# Minibinder variants against flavin reductase

The target was flavin reductase from Micromonosporaceae.

Target sequence: MSMTGGEAEHAPAQPSWKCESCGLPWPCPPARDRLTRENGRVELAVLMWDYIEEAARDMPQSPASELFDRFLRWTD

Starting binder sequence: SQVEENILLLKFILMVFDLLENDIGADLKPKDRREVQRDVRRLKRQVERELRKVLRTGGGTPEELRETARFQQEMKAEFLRIKARIDALLAQ

The predicted pose of the binder on its target:
Amino acid sequence: MSMTGGEAEHAPAQPSWKCESCGLPWPCPPARDRLTRENGRVELAVLMWDYIEEAARDMPQSPASELFDRFLRWTD
Amino acid sequence: SQVEENILLLKFILMVFDLLENDIGADLKPKDRREVQRDVRRLKRQVERELRKVLRTGGGTPEELRETARFQQEMKAEFLRIKARIDALLAQ
Repeated sequence: MSMTGGEAEHAPAQPSWKCESCGLPWPCPPARDRLTRENGRVELAVLMWDYIEEAARDMPQSPASELFDRFLRWTD
Repeated sequence: SQVEENILLLKFILMVFDLLENDIGADLKPKDRREVQRDVRRLKRQVERELRKVLRTGGGTPEELRETARFQQEMKAEFLRIKARIDALLAQ
């Protein structure tokens, strides 16, 4: 008997920004796939703009270039 | 450094306005599409001027850092306003 509903979440835990479902740095591969499916490119960019601002506040020691690579570059 | 972060974010803002310009309003009437594109291009020029200013002056005094941060938040507000206008026009 298998569970089918919960893994669709893959939401970020704050302030750590680890995925609540799989523990990888968020956005994890499943989150990236879902975000790409659910959003047009412009909408995705806006969402990542909001997230990078939140992540920068939560992780002030992270270099900006790493945050930009993590949140924005994958959306090409 | 905070200057480097500002430069990266300004370049990102240009990319996001490029996406908006290229992706906007396939379903908009031609007049509405032209007006939106004109407004997006005007905002892109403002971002380009700010980027050139930071590159020319260094942009690193506390006052300059605050001014660039304020500019970036203004551009986010302008981006969202145009997106909402597009959504409203498409909903008519």

All structures and binding outcomes described here were predicted by computation, and none was measured.

## Helix 3 beside target Val42 and Val46

The first variant made the edit F79I in binder helix 3, where Phe79 rested against target Val42 and Val46. Predicted affinity was much higher than for the starting design, and the variant became the current lead. Ile79 only grazed those valines and target Trp49, while binder Lys76 gained contact with Val46 and binder Val16 lost contact with target Ala45. The smaller side chain may have relieved crowding and let helix 3 settle against the target.

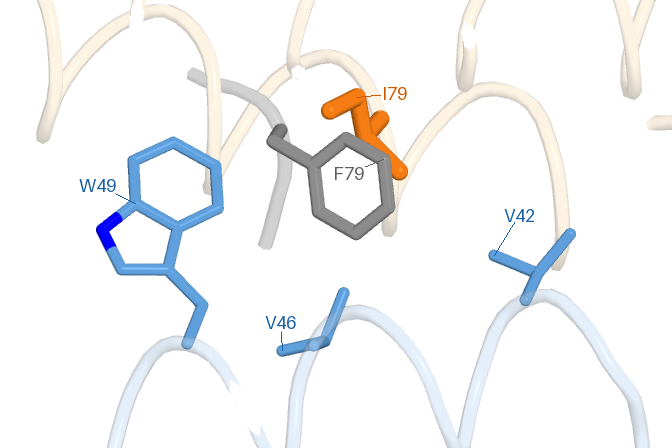
The F79I edit, with the old side chain in gray, the new one in orange, and target Val42, Val46 and Trp49 in blue. Dashes in these pictures mark polar contacts in a single prediction; the text counts only contacts that most of the models share.

## Helix 1 along target Trp49 and Phe68

L9M and D23E were made together. Binder Leu9 had touched target Trp49, and binder Asp23 had formed a salt bridge with target Arg41. The calculation favored the pair, and both edits were carried forward. Met9 kept Trp49 and also reached target Leu72, whereas Glu23 gave up the salt bridge and merely brushed target Val42, which binder Ile24 no longer touched. Methionine's longer, flexible chain may explain the gain, although neither edit was tested alone.

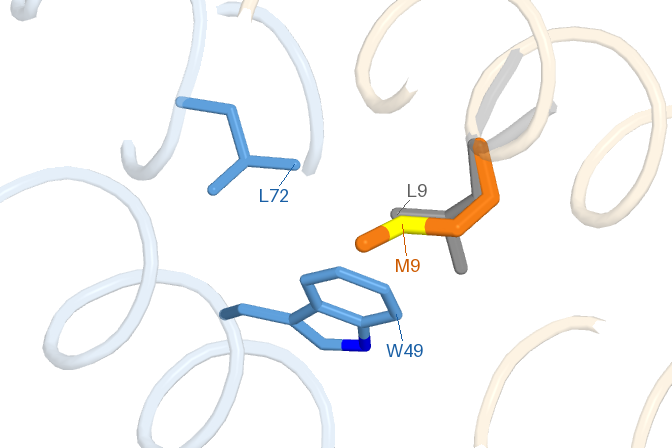
The L9M edit beside target Trp49 and Leu72.

The next variant combined L8Y and Q72I. Binder Leu8 lay against target Ala64, Ser65 and Phe68, while Gln72 in helix 3 made only light contact with target Trp49. Predicted affinity fell far below that of the current lead. Tyr8 retained only Phe68, and Ile72 made fuller contact with Trp49. The tyrosine ring may have fitted poorly where leucine had sat, but either edit could have been responsible.

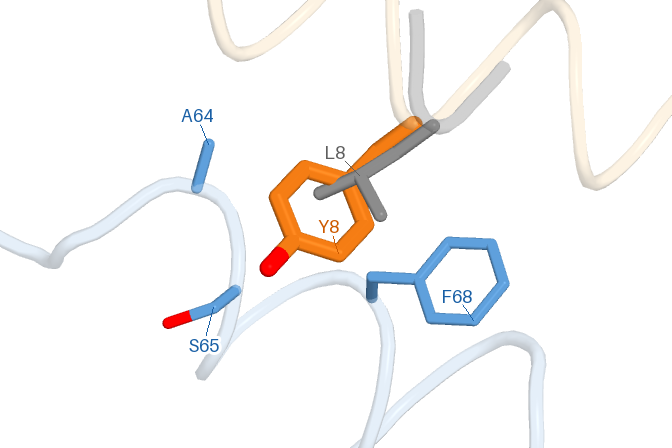
The L8Y edit with target Ala64, Ser65 and Phe68.

L8H changed the same leucine, this time with L19I, at a binder residue that leaned on target Arg41. This variant was strongly disfavored. His8 and Ile19 kept their predecessors' partners, and binder Glu23 gained a salt bridge with Arg41, though binder Met9 lost target Leu72. These contacts hardly explain so large a drop. One possibility is the cost of burying a polar histidine against a mostly nonpolar surface.

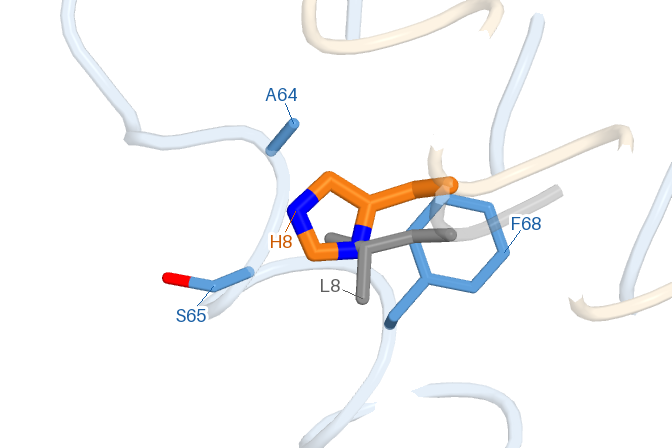
The L8H edit with target Ala64, Ser65 and Phe68.

M9L, L20W and Q72I came next. In the current lead, Met9 touched target Trp49 and Leu72, Leu20 touched target Val42, and Gln72 skimmed Trp49. Predicted affinity was much lower, and the binder could not be placed reliably on the target. The bulk of tryptophan at position 20 was a plausible cause, but there were no dependable contacts to check this against.

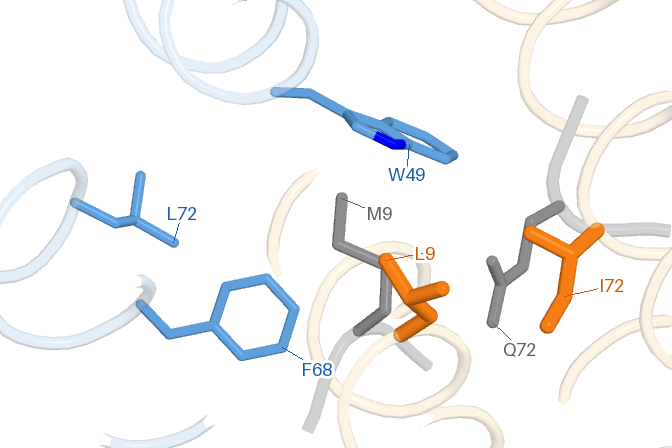
The M9L and Q72I edits with target Trp49, Phe68 and Leu72.

Another variant carried S1G, I13R and E23D. Binder Ile13 sat against target Trp49, while Ser1 and Glu23 had only glancing contacts with target Ala64 and Val42, respectively. The calculation strongly disfavored it and gave no trustworthy bound arrangement. Asp23 had been tolerated earlier and Ser1 was peripheral, so suspicion fell mainly on placing a charged arginine at a hydrophobic contact.

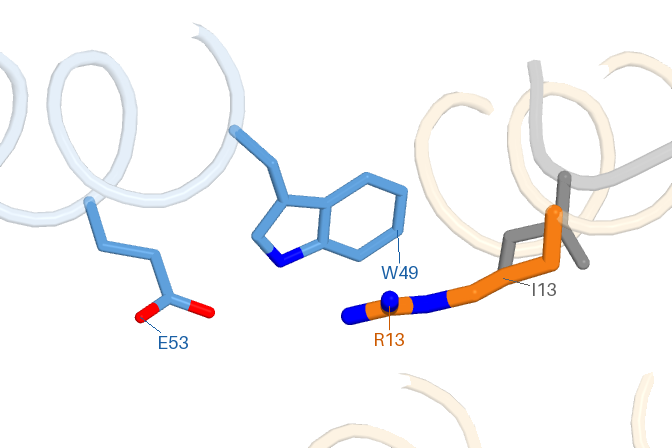
The I13R edit with target Trp49 and Glu53.

M9Y, F12Y and V16L enlarged side chains on successive turns of helix 1. Met9 had contacted target Trp49 and Leu72, Phe12 had nestled among target Ala45, Trp49, Phe68 and Leu72, and Val16 had just reached target Val42 and Ala45. Predicted affinity was lower, so the current lead stayed. Tyr9 met Trp49 and Phe68, Tyr12 kept the phenylalanine's partners, and Leu16 reached Trp49, but binder Leu19 lost target Arg41. Burying a hydroxyl at position 12, or the combined bulk, may have outweighed the new packing.

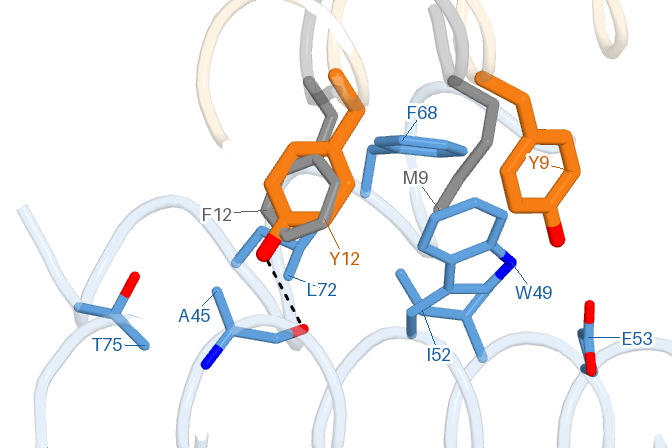
The F12Y and M9Y edits among target residues including Ala45, Trp49, Phe68 and Leu72.

## The rim near target Arg41 and Glu43

E4D, Q72S and D87E altered the margins of the interface. Binder Glu4 touched target Ala64, Gln72 brushed target Trp49, and Asp87 sat near the like charge of target Glu43. The set was disfavored. Asp4 had no consistent target contact, Ser72 remained marginal, and Glu87 left the two negative charges close together. Binder Met9 also lost target Leu72, and binder Lys83 lost target Val42, so several small packing losses may have added up.

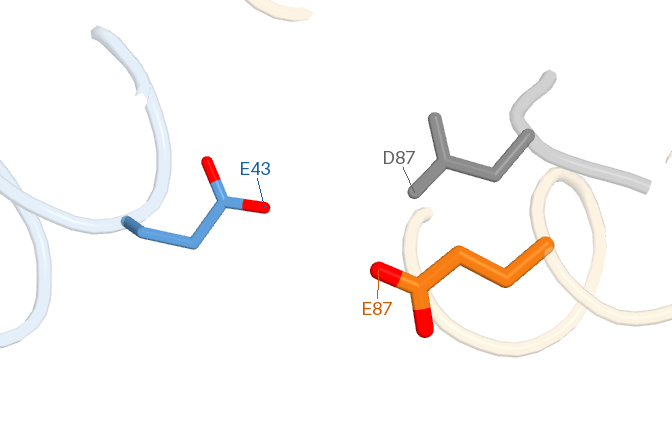
The D87E edit beside target Glu43.

L19I and Q72I were then paired, replacing the leucine against target Arg41 and the glutamine at the edge of target Trp49. Predicted affinity dropped sharply. Yet Ile19 touched both Arg41 and target Val42, Ile72 lay against Trp49, and binder Glu23 formed a salt bridge with Arg41. The contacts did not account for the result. Isoleucine branches close to the backbone and suits a helix less well than leucine, which may have mattered here.

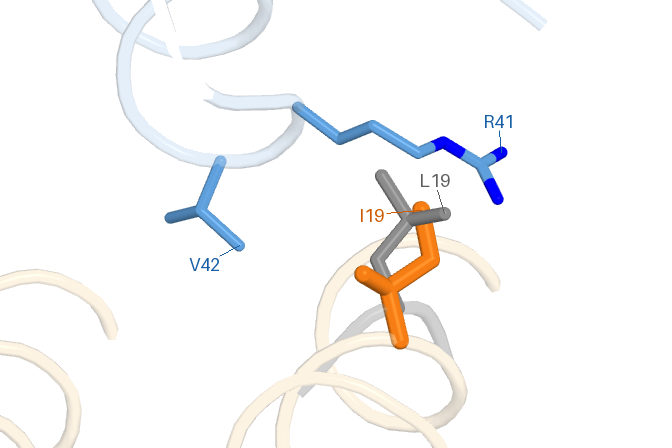
The L19I edit with target Arg41 and Val42.

## The center around target Trp49 and Glu53

L8M, M9R and F12G changed a cluster on helix 1. Leu8 had covered target Ala64, Ser65 and Phe68, Met9 had met target Trp49 and Leu72, and Phe12 had spanned target Ala45, Trp49, Phe68 and Leu72. The calculation ranked this variant far below the current lead. Met8 preserved the leucine's contacts, but Gly12 scarcely reached the target. Arg9 formed a salt bridge with target Glu53, while binder Gln73 lost its hydrogen bond to that residue. Removing the phenyl ring probably left a cavity, and glycine may also have loosened the helix.

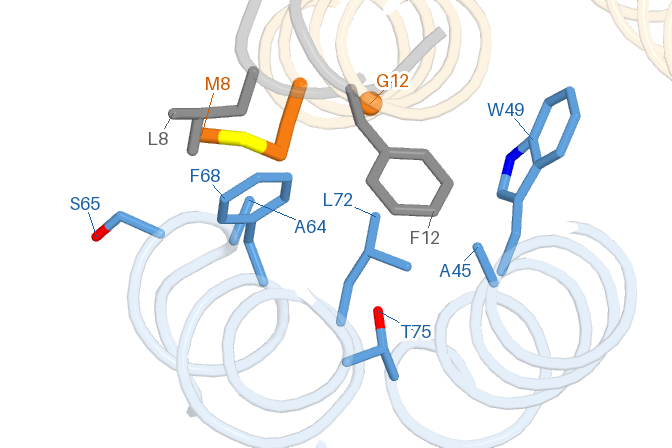
The L8M and F12G edits with target residues including Trp49, Ala64, Phe68 and Leu72.

M9W, V16L and K76N involved both contacting helices. Met9 adjoined target Trp49 and Leu72, and Val16 grazed target Val42 and Ala45. Binder Lys76 lay across target Val46 and Trp49 and formed salt bridges with target Asp50 and Glu53. Predicted affinity was far lower, with no reliable model of the complex. A short, neutral asparagine cannot replace those salt bridges, which made K76N a likely contributor, although crowding from the other edits was also possible.

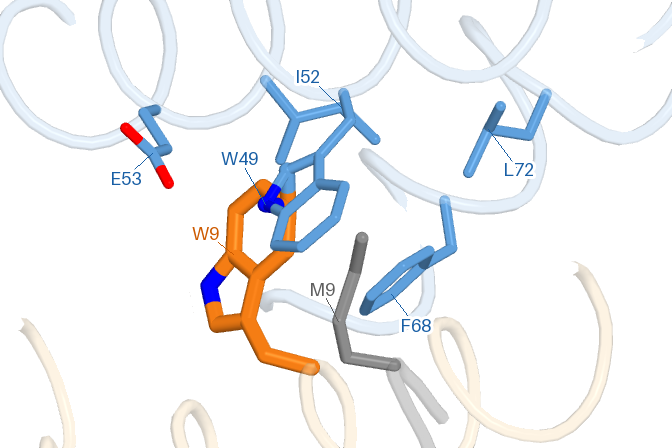
The M9W edit with target Trp49, Ile52, Glu53, Phe68 and Leu72.

I13M and K76F replaced two binder residues that touched target Trp49, the lysine also pairing with target Asp50 and Glu53. The variant was heavily disfavored. The binder adopted a different pose, with Phe76 against target Ala64, Ser65 and Phe68 and Met13 lacking a stable partner. This suggested that the lysine's charge pairing had helped set the binder's orientation.

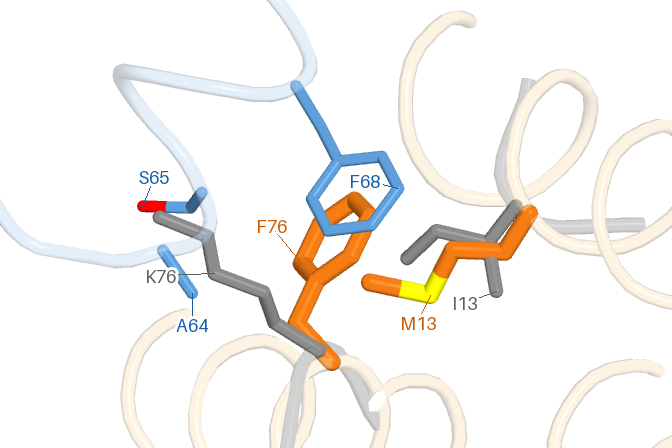
The K76F and I13M edits, with the old binder laid onto the new pose beside target Ala64, Ser65 and Phe68.

M9Y, V16I and E23L were tried together. Met9 had touched target Trp49 and Leu72, while Val16 and Glu23 had both sat loosely by target Val42, with Val16 also near target Ala45. Predicted affinity was higher, and this variant became the current lead. Tyr9 contacted Trp49 and target Phe68, Ile16 fitted against Ala45 and Trp49, and Leu23 rested on Val42. Fuller hydrophobic packing at positions 16 and 23 was a plausible reason. M9Y had also appeared in a disfavored variant, so its own contribution was unclear.

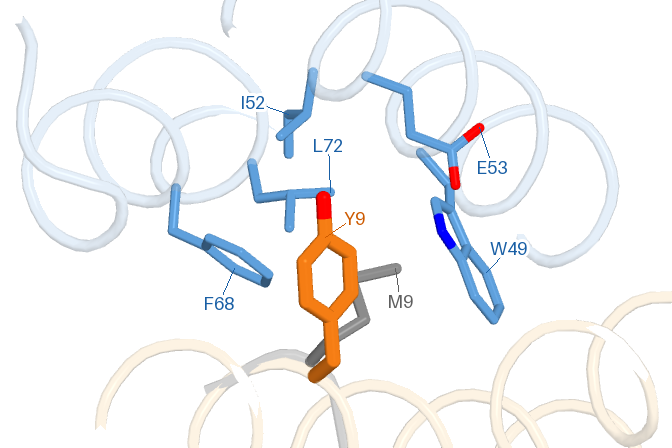
The M9Y edit with target Trp49, Ile52, Glu53, Phe68 and Leu72.

## The start of helix 1 near target Ala64

E5Y alone replaced a binder glutamate that touched target Ala64. The calculation disfavored it, and the current lead was unchanged. Tyr5 reached target Ala56, Ala64, Leu67 and Phe68, but binder Leu8 lost target Ser65 and binder Leu23 lost target Val42. With Tyr9 one turn away, a second large ring may have shifted the helix.

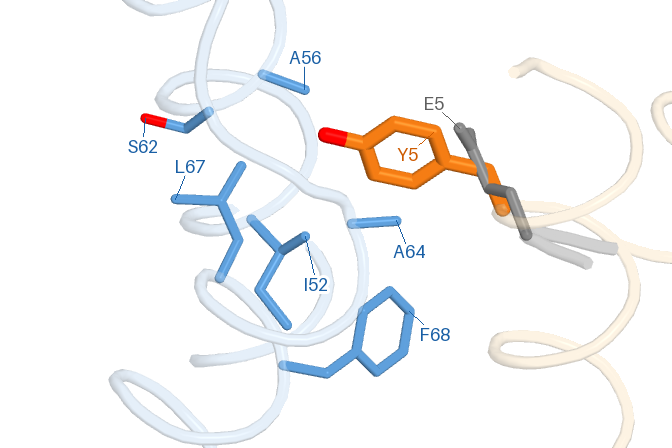
The E5Y edit with target residues including Ala56, Ala64, Leu67 and Phe68.

E5Y was next combined with Y9M. In the current lead, Glu5 touched target Ala64, and Tyr9 touched target Trp49 and Phe68. Predicted affinity rose, and both edits were kept. Tyr5 lay against target Ile52, Ala64 and Phe68, and Met9 held Trp49 and Phe68, although binder Phe12 lost those two contacts. This variant differed from the preceding one only at position 9, so methionine was favored over tyrosine there when Tyr5 was present. Its flexibility probably gave the neighboring ring room to settle.

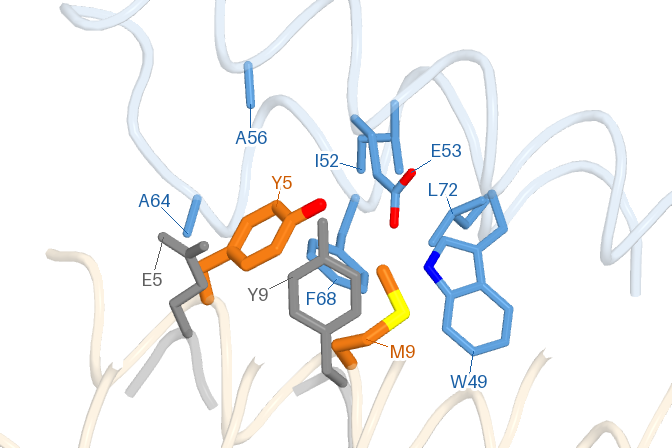
The Y9M and E5Y edits with target residues including Trp49, Ile52, Ala64 and Phe68.

Y5F, Q72I and K83L followed. Tyr5 had contacted target Ile52, Ala64 and Phe68, Gln72 had skimmed target Trp49, and Lys83 had touched target Val42 while forming a salt bridge with target Glu43. Predicted affinity was lower than for the current lead. Phe5 kept the same partners and Ile72 closed onto Trp49, but Leu83 retained only Val42. The lost salt bridge may have been costly. Q72I was also suspect, since every variant containing it was disfavored, though it was never tested alone.

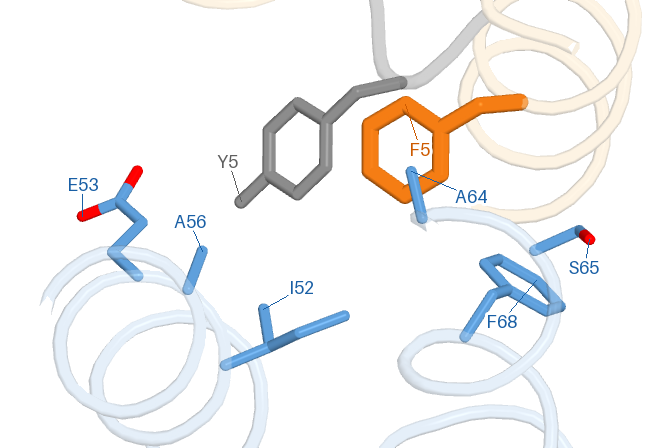
The Y5F edit with target residues including Ile52, Ala64 and Phe68.

## The interface as a whole

The best design overall came from the variant pairing E5Y with Y9M. It differed from the start by E5Y, L9M, V16I, D23L and F79I, had much higher predicted affinity, and had a confidently modelled interface.

Final binder sequence: SQVEYNILMLKFILMIFDLLENLIGADLKPKDRREVQRDVRRLKRQVERELRKVLRTGGGTPEELRETARFQQEMKAEILRIKARIDALLAQ

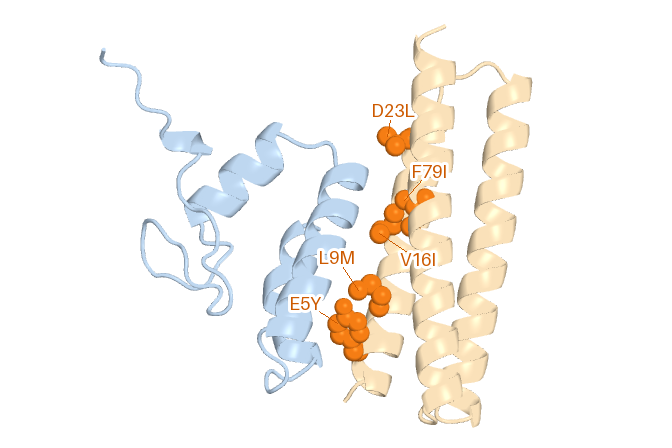
The whole final complex, with the target in pale blue, the binder in pale orange, and side chains that differ from the start as orange spheres.

The predictions favored a hydrophobic face on binder helix 1. Tyr5 and Leu8 covered target Ala64 and Phe68, and Met9, Phe12, Ile13 and Ile16 covered the patch around target Ala45, Trp49 and Leu72. Leu19 and Leu20 continued that face toward target Arg41 and Val42. A ring at position 5 was favored with flexible methionine at position 9, and leucine at position 23 was retained as part of a favored set.

On helix 3, the favored designs matched the target's acidic residues. Binder Lys76 paired with target Asp50 and Glu53, Lys83 paired with target Glu43, and Gln73 hydrogen-bonded to Glu53. The clearest preference from a single edit was for isoleucine over bulkier phenylalanine at position 79.

The calculation disfavored tyrosines at both 5 and 9. Evidence from combined edits also argued against tyrosine or histidine at 8, glycine or tyrosine at 12, arginine at 13, tryptophan at 20, isoleucine at 19 or 72, and replacing either interface lysine. Added contacts alone did not ensure higher predicted affinity: the predictions favored nonpolar side chains sized to fit their neighbors, with the helix 3 salt bridges intact.